A binder for this site has to solve a problem of mixed chemistry. The target offers exposed aromatic rings, which reward close nonpolar contact, but they sit among acidic, basic and amide side chains that lose water when covered and may need something in return. The target is the AMP-activated protein kinase glycogen-binding domain-containing protein from Lentisphaerae bacterium RIFOXYB12_FULL_65_16, and the binder is a nanobody, a single antibody domain that reaches its target mainly through three loops, CDR1 to CDR3. Every structure and outcome described here is a model's prediction; none has been measured at the bench.

Target sequence: MRVYVAGTFNDWDPRQIRLEETDGTGAYKATIELPRGRHEYKFVVNGVWHPDLNCPHWTPNAFGSLNSVVVV

Starting nanobody: QVQLVESGGGLVQAGGSLRLSCAASGRTLSNYSMGWFRQAPGKERESVAAINGYDGSTHYADSVKGRFTISRDNSKNTVYLQMNSLKPEDTAVYYCAAAKGYGLSPNSPLAYWGQGTQVTVSS

Predicted starting complex, target first:
């Protein structure tokens, strides 16, 4: 399974930042440094875009789906 | 540096039509998502119509589907919104926006925004 994250911090590139599975737990992680400010993002799982369901903040986008929101 | 300039707004009677244009300058936006948002007094900015920069697909808000048509002309670096069968509830300032990927959202931090053009639909 290939899991990526894309958002304001990487020009929404779905193939740049890959998450790695943590020791067979089924959880996927990546560590990225973000500049201060409001960021919007989505996960890309096997080429399919999803909001982060564990993120409590979100905004609708112009394509009928949700972007997850984090403020740093 | 990118600038987006809207034109084509105005006063129109219900049932009428308007065509909005948004010309981009400063760089080519062919791989950007582009779209239209609107904001009525006392309401939050909402998406109206958008073209995805990745695959060219279009999306419309339910309230305008069947009445509004978005299109773009990459040779002129311009996006259009054809608005037919206008209703008083379409009255708003209409903003053009451009962003990569899914970055078209009401408060996107990296989106480019136009200054807005007023559309007023009288009953």
């Amino acid at each position: 399974m290939r899991v990526y994250v894309a958002g304001t911090f990487n020009d929404w590139d779905p193939r740049q930042i890959r998450l790695e599975e943590t020791d067979g737990t089924g959880a996927y992680k990546a560590t990225i440094e973000l500049p201060r400010g409001r960021h919007e993002y989505k996960f890309v799982v096997n080429g399919v875009w999803h909001p982060d369901l564990n993120c409590p903040h979100w905004t609708p986008n112009a394509f009928g789906s949700l972007n997850s929101v984090v403020v740093v | 540096q990118v600038q987006l300039v809207e034109s084509g707004g105005g006063l129109v009677q219900a049932g009428g039509s308007l065509r909005l244009s948004c010309a981009a300058s400063g760089r080519t936006l062919s791989n950007y998502s582009m779209g239209w948002f609107r904001q009525a007094p006392g309401k939050e900015r909402e998406s109206v119509a958008a073209i995805n920069g990745y695959d060219g697909s279009t999306h419309y808000a339910d309230s305008v589907k069947g009445r509004f048509t978005i299109s773009r002309d990459n040779s002129k670096n311009t996006v259009y919104l054809q608005m037919n069968s206008l209703k008083p509830e379409d009255t708003a300032v209409y903003y053009c926006a451009a962003a990569k990927g899914y970055g078209l959202s009401p408060n996107s931090p990296l989106a480019y925004w136009g200054q807005g053009t007023q559309v007023t639909v009288s009953s």

Residues are numbered sequentially along each chain as shown, not by an antibody numbering scheme. In the starting model, the target's W12, W49 and F63 form the aromatic part of the site, with D11, E40 and K42 as charged neighbors. The binder's Y102, in CDR3, touches W12, K42, W49 and F63. Its S33, A50, N52, H59 and L104 also contact F63, while K100 pairs with D11 and S105 hydrogen-bonds to E40. This design is the first running best.

The first variant carries N52E, a substitution in CDR2. Predicted binding is strongly reduced, and the running best stays as it was. N52 rests against the target's F63, whereas for E52 the model finds no placement it can trust. A likely reason is charge: a carboxylate gains little from facing a nonpolar aromatic ring.

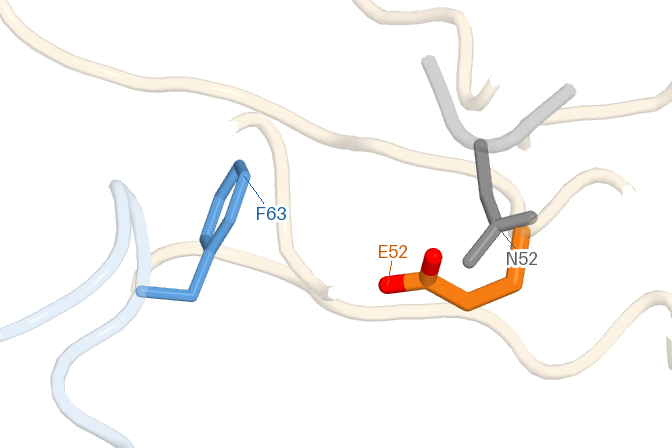
Close-up of N52E, with the old side chain in gray, the new one in orange and the target's F63 in blue. The close-ups each come from a single predicted structure, whose polar contacts are dashed; the description keeps to bonds found in a majority of the models.

The next variant has K100P, in CDR3. It ranks better, so P100 is carried forward into the new running best. K100 touches the target's D11 and forms a salt bridge with it; P100 keeps the touch but cannot keep the charge pairing. The binder's S105 also loses its hydrogen bond to E40 and its contact with N61. The contacts, then, do not explain the gain. They show only that this salt bridge is not essential to the prediction.

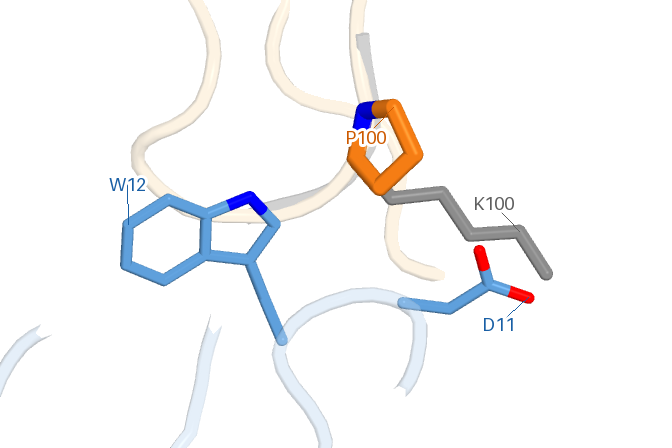
Close-up of K100P beside the target's D11 and W12.

Now N52E returns on the new background, together with G103N in CDR3. This variant ranks worse, and the running best is kept. E52 still lies against the target's F63, and N103 gains a hydrogen bond and a closer contact with W12, which G103 only grazes. Elsewhere, the binder's Y54 picks up D13 while L110 lets go of T8. An added hydrogen bond does not rescue the pair. The acid facing F63 may again be a burden, but the two substitutions cannot be separated here.

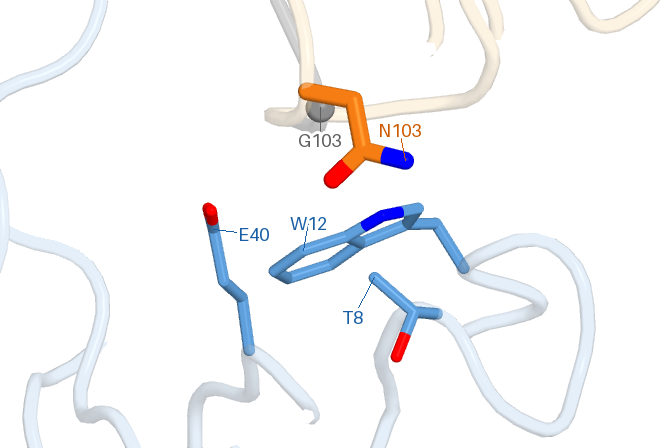
Close-up of G103N with the target's T8, W12 and E40.

The following variant combines Y102L and G103Y, in effect moving the tyrosine one place along CDR3. The pair is predicted to destabilize the complex severely, and it is not adopted. Y102 spans the target's W12, K42, W49 and F63, and its backbone hydrogen-bonds to N67. With both changes, neither new residue has a dependable position. Leucine has no aromatic ring to offer the tryptophans, and the tyrosine next door evidently does not make up for it, though the model cannot say which change does more harm.

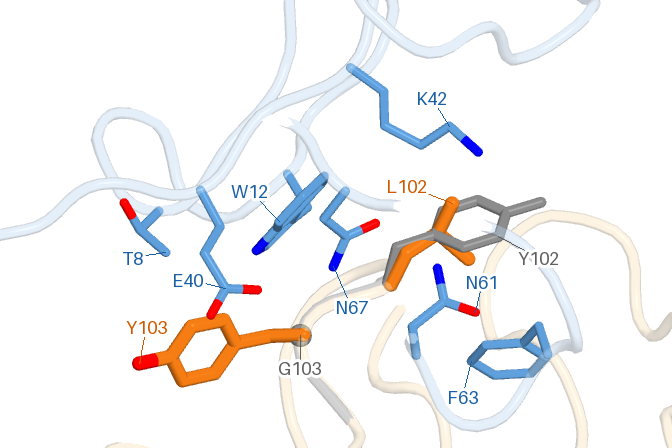
Close-up of Y102L and G103Y with the target's T8, W12, E40, K42, N61, F63 and N67.

S33D in CDR1 is next, paired with N52Y in CDR2. Predicted binding is far weaker, and the running best stands. Both original residues touch the target's F63; neither replacement is placed with any confidence. The negative charge of D33 seems ill suited to that ring, but Y52 is also much bulkier than asparagine, so the blame cannot be divided.

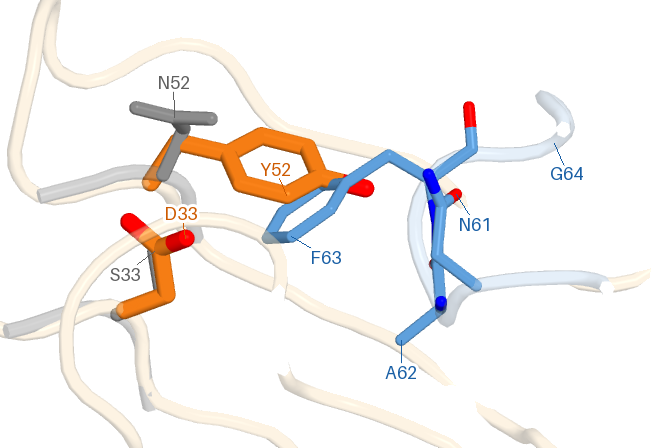
Close-up of S33D and N52Y, with the variant laid onto the earlier design's pose, near the target's N61, A62, F63 and G64.

I51V trims one carbon from a CDR2 side chain. The variant ranks worse, and I51 is retained. Both isoleucine and valine merely graze the target's F63, so direct contact hardly changes. Further off, the binder's S105 regains its hydrogen bond to E40, while the framework residue F37 loses A62. The smaller side chain may loosen the packing a little, but these mixed shifts only partly account for the result.

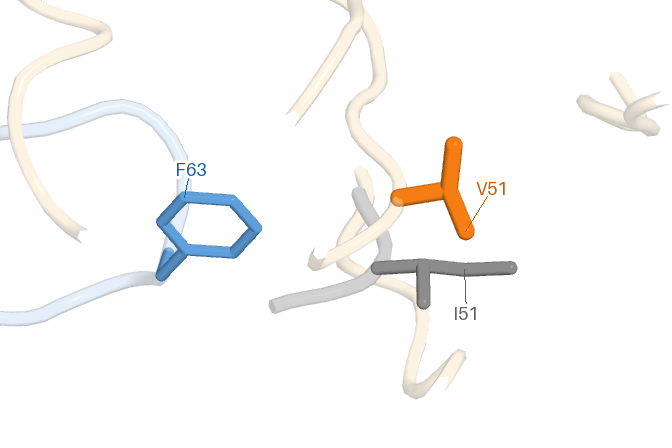
Close-up of I51V beside the target's F63.

Another variant joins Y54F in CDR2 with S105T in CDR3. It is predicted to boost binding, and both substitutions enter the running best. Y54 hydrogen-bonds through its side chain to the backbone of the target's W12 and D13; F54 gives that up but still packs against W12 and P14. T105 settles on N61, which S105 had only brushed. A less polar ring may suit the W12 and P14 surface, and threonine's extra methyl may help at N61, but the pair was tested together, so neither earns separate credit.

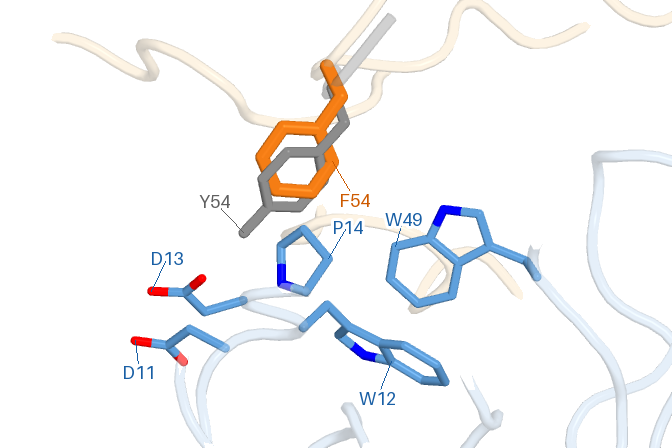
Close-up of Y54F with the target's D11, W12, D13, P14 and W49.

Y102T and G103W come together in CDR3. Predicted binding is drastically reduced, and the running best is unchanged. Y102 still holds its broad contact with the target's W12, K42, W49 and F63, but the model has no reliable arrangement for T102 or W103. Threonine is small and lacks a ring, which probably leaves the aromatic patch poorly covered. The large tryptophan alongside does not compensate, and could add trouble of its own.

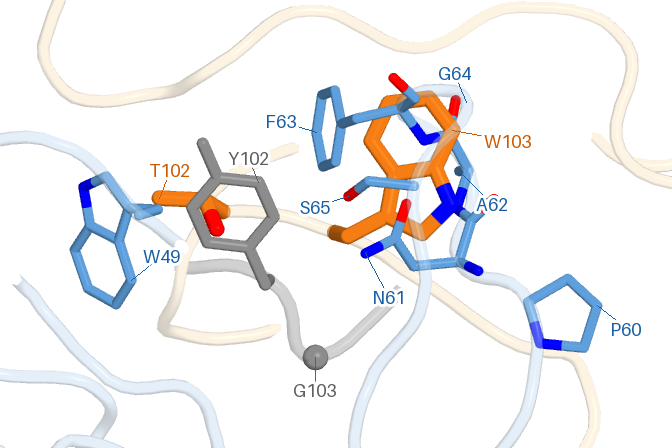
Close-up of Y102T and G103W, with the variant laid onto the earlier design's pose, near the target's W49, P60, N61, A62, F63, G64 and S65.

The next substitution is N52L, made alone in CDR2. This variant ranks better, and L52 joins the running best. Asparagine and leucine both pack against the target's F63, so the list of contacts stays the same while their character changes. Leucine's nonpolar side chain is probably a better match for a phenylalanine ring than a polar amide.

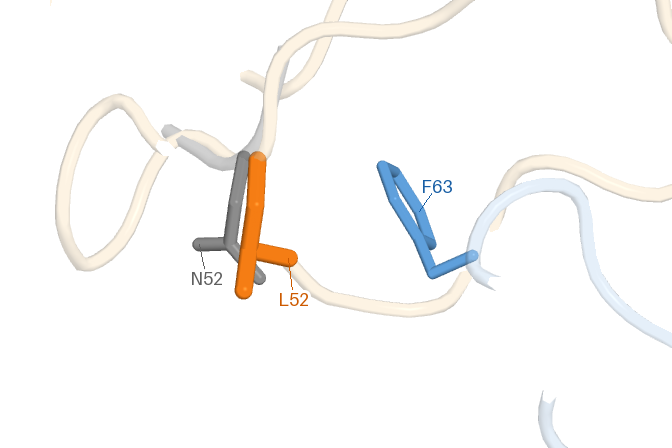
Close-up of N52L beside the target's F63.

F54R puts a positive charge in CDR2. Predicted binding is much weaker, and F54 stays. In the running best, F54 packs on the target's W12, P14 and W49; R54 has no position the model can vouch for. Replacing a nonpolar ring with a charged chain likely sacrifices the contact this patch rewards.

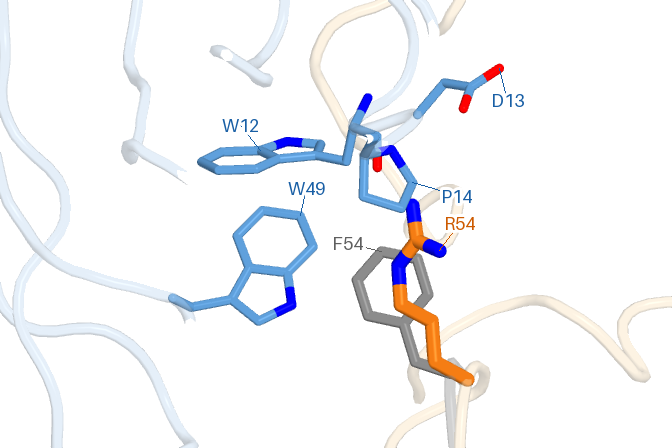
Close-up of F54R, with the variant laid onto the earlier design's pose, near the target's W12, D13, P14 and W49.

A further variant pairs L52D with T105S, the latter restoring the original serine. It is predicted to diminish binding sharply, and the running best remains. D52 still touches the target's F63, S105 recovers its hydrogen bond to E40 while keeping N61, and A50 gains A62. Against that, F54 loses W12. Extra polar contact does not offset the damage. The acid against F63 is a plausible cause, though the pairing leaves it unproven.

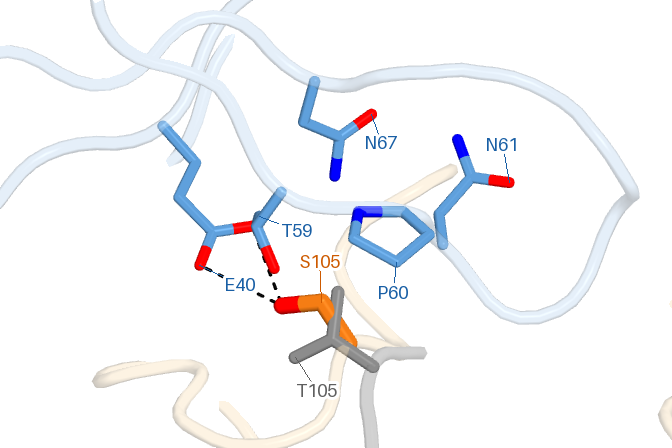
Close-up of T105S with the target's E40, T59, P60, N61 and N67.

F54H offers CDR2 a smaller, more polar ring. The variant ranks worse, though not as badly as the one with arginine here, and it is set aside. F54's contacts with the target's W12, P14 and W49 shrink to a light touch on W49. An aromatic ring alone is apparently not enough; histidine's polarity and smaller size may both count against it.

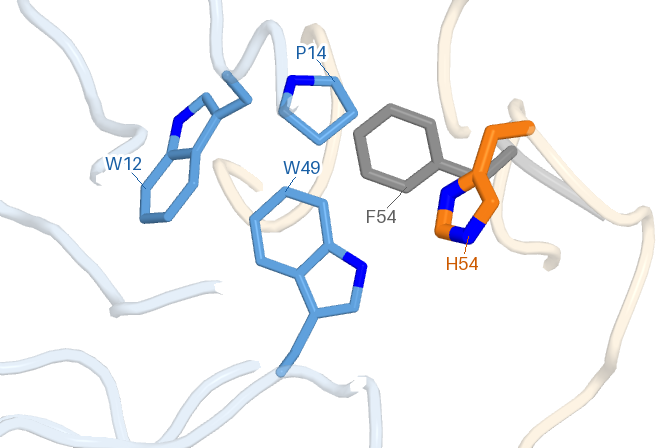
Close-up of F54H with the target's W12, P14 and W49.

S33L in CDR1 is combined with Y102L in CDR3. Predicted binding collapses, and the running best is kept. S33 contacts the target's F63, and Y102 covers W12, K42, W49 and F63; neither leucine has a believable pose. Loss of the tyrosine ring is a reasonable suspect, but the effect of L33 is hidden behind it.

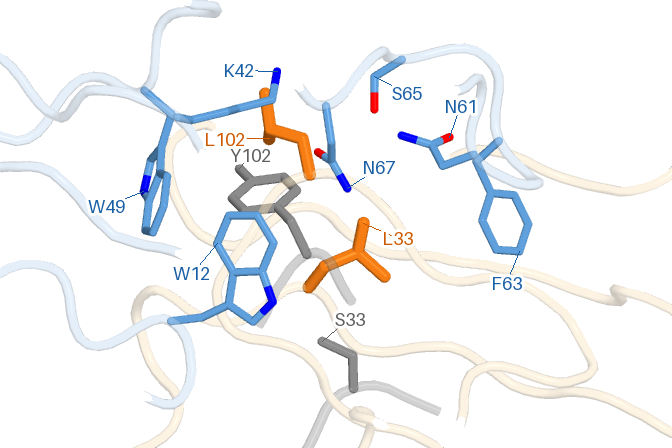
Close-up of S33L and Y102L with the target's W12, K42, W49, N61, F63, S65 and N67.

Y102V tests that CDR3 position by itself. The complex is predicted to be far less stable, so Y102 stays. Because no other residue changes, this result belongs to the tyrosine. Valine is nonpolar but small and ringless, and probably cannot reach across the target's W12, K42, W49 and F63 as tyrosine does. The model offers no confident placement for it.

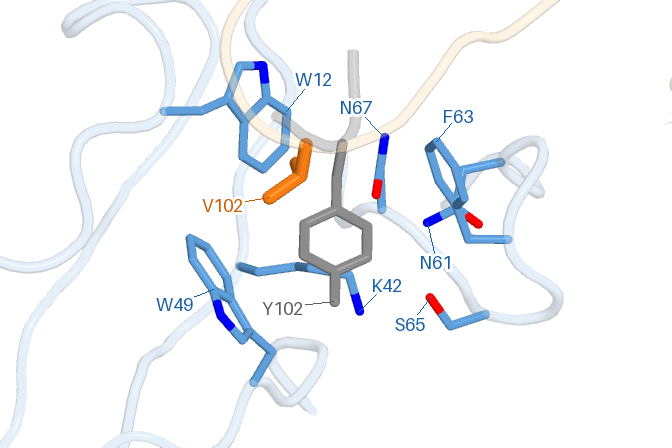
Close-up of Y102V, with the variant laid onto the earlier design's pose, near the target's W12, K42, W49, N61, F63, S65 and N67.

L52Q and F54W both fall in CDR2. Together they rank worse, and neither is taken up. Q52 still touches the target's F63, W54 still packs on W12, P14 and W49, and A50 even gains A62. The contacts therefore do not show what is lost. Glutamine's polarity against F63 may contribute, but tryptophan's larger size could matter too.

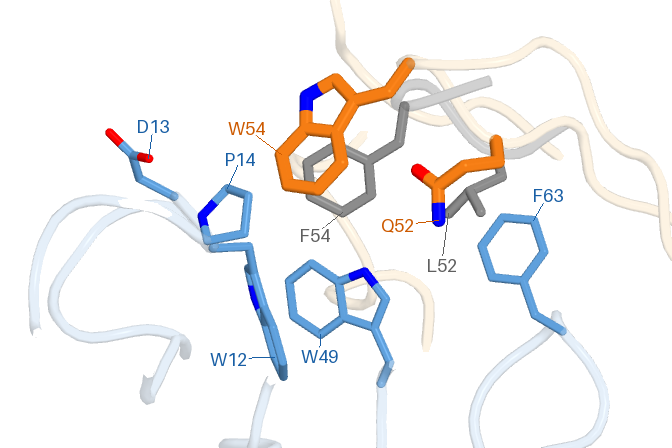
Close-up of L52Q and F54W with the target's W12, D13, P14, W49 and F63.

P106V changes a CDR3 residue at the edge of the contact. Predicted binding is greatly reduced, and P106 remains. Proline only skims the target's P60, and V106 has no trustworthy pose. Valine is nonpolar as well, so polarity is not an obvious culprit, and the contacts do not explain so large a loss.

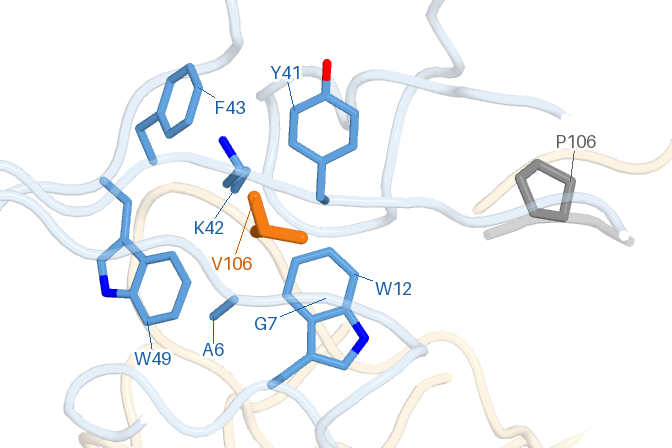
Close-up of P106V, with the variant laid onto the earlier design's pose, near the target's A6, G7, W12, Y41, K42, F43 and W49.

The overall best design carries N52L, Y54F, K100P and S105T, and it ranks far better than the starting nanobody, with a confidently modelled interface.

Final nanobody: QVQLVESGGGLVQAGGSLRLSCAASGRTLSNYSMGWFRQAPGKERESVAAILGFDGSTHYADSVKGRFTISRDNSKNTVYLQMNSLKPEDTAVYYCAAAPGYGLTPNSPLAYWGQGTQVTVSS

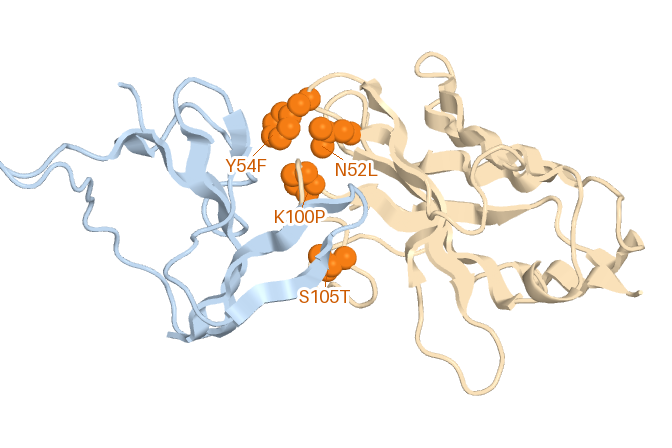
The whole final complex, with the target in pale blue, the binder in pale orange and the side chains that differ from the start as orange spheres.

What the predictions favor at this target is nonpolar and aromatic coverage of its rings. Binder position 102 matters most clearly: it wants a tyrosine spanning W12, K42, W49 and F63, and every smaller, ringless replacement fails badly, including valine on its own. Position 54 favors phenylalanine against W12, P14 and W49. Arginine and histidine each do worse there alone, while tryptophan remains unsettled because it was tried only alongside L52Q. Position 52 faces F63 and favors leucine over asparagine; glutamate alone is strongly disfavored, and the variants containing aspartate or glutamine also do worse, though each has a second change.

Other lessons are narrower. Proline is preferred to lysine at position 100 despite the lost salt bridge with D11, while I51 and P106 are best left alone, for reasons the contacts do not make plain. Threonine at 105 belongs to the best design, but its own share is unknown. Positions 33 and 103 were changed only in company, so their preferences stay open. Above all, the predictions caution against placing an acid opposite F63, putting a charge at position 54, or counting on a new hydrogen bond to make up for poor packing.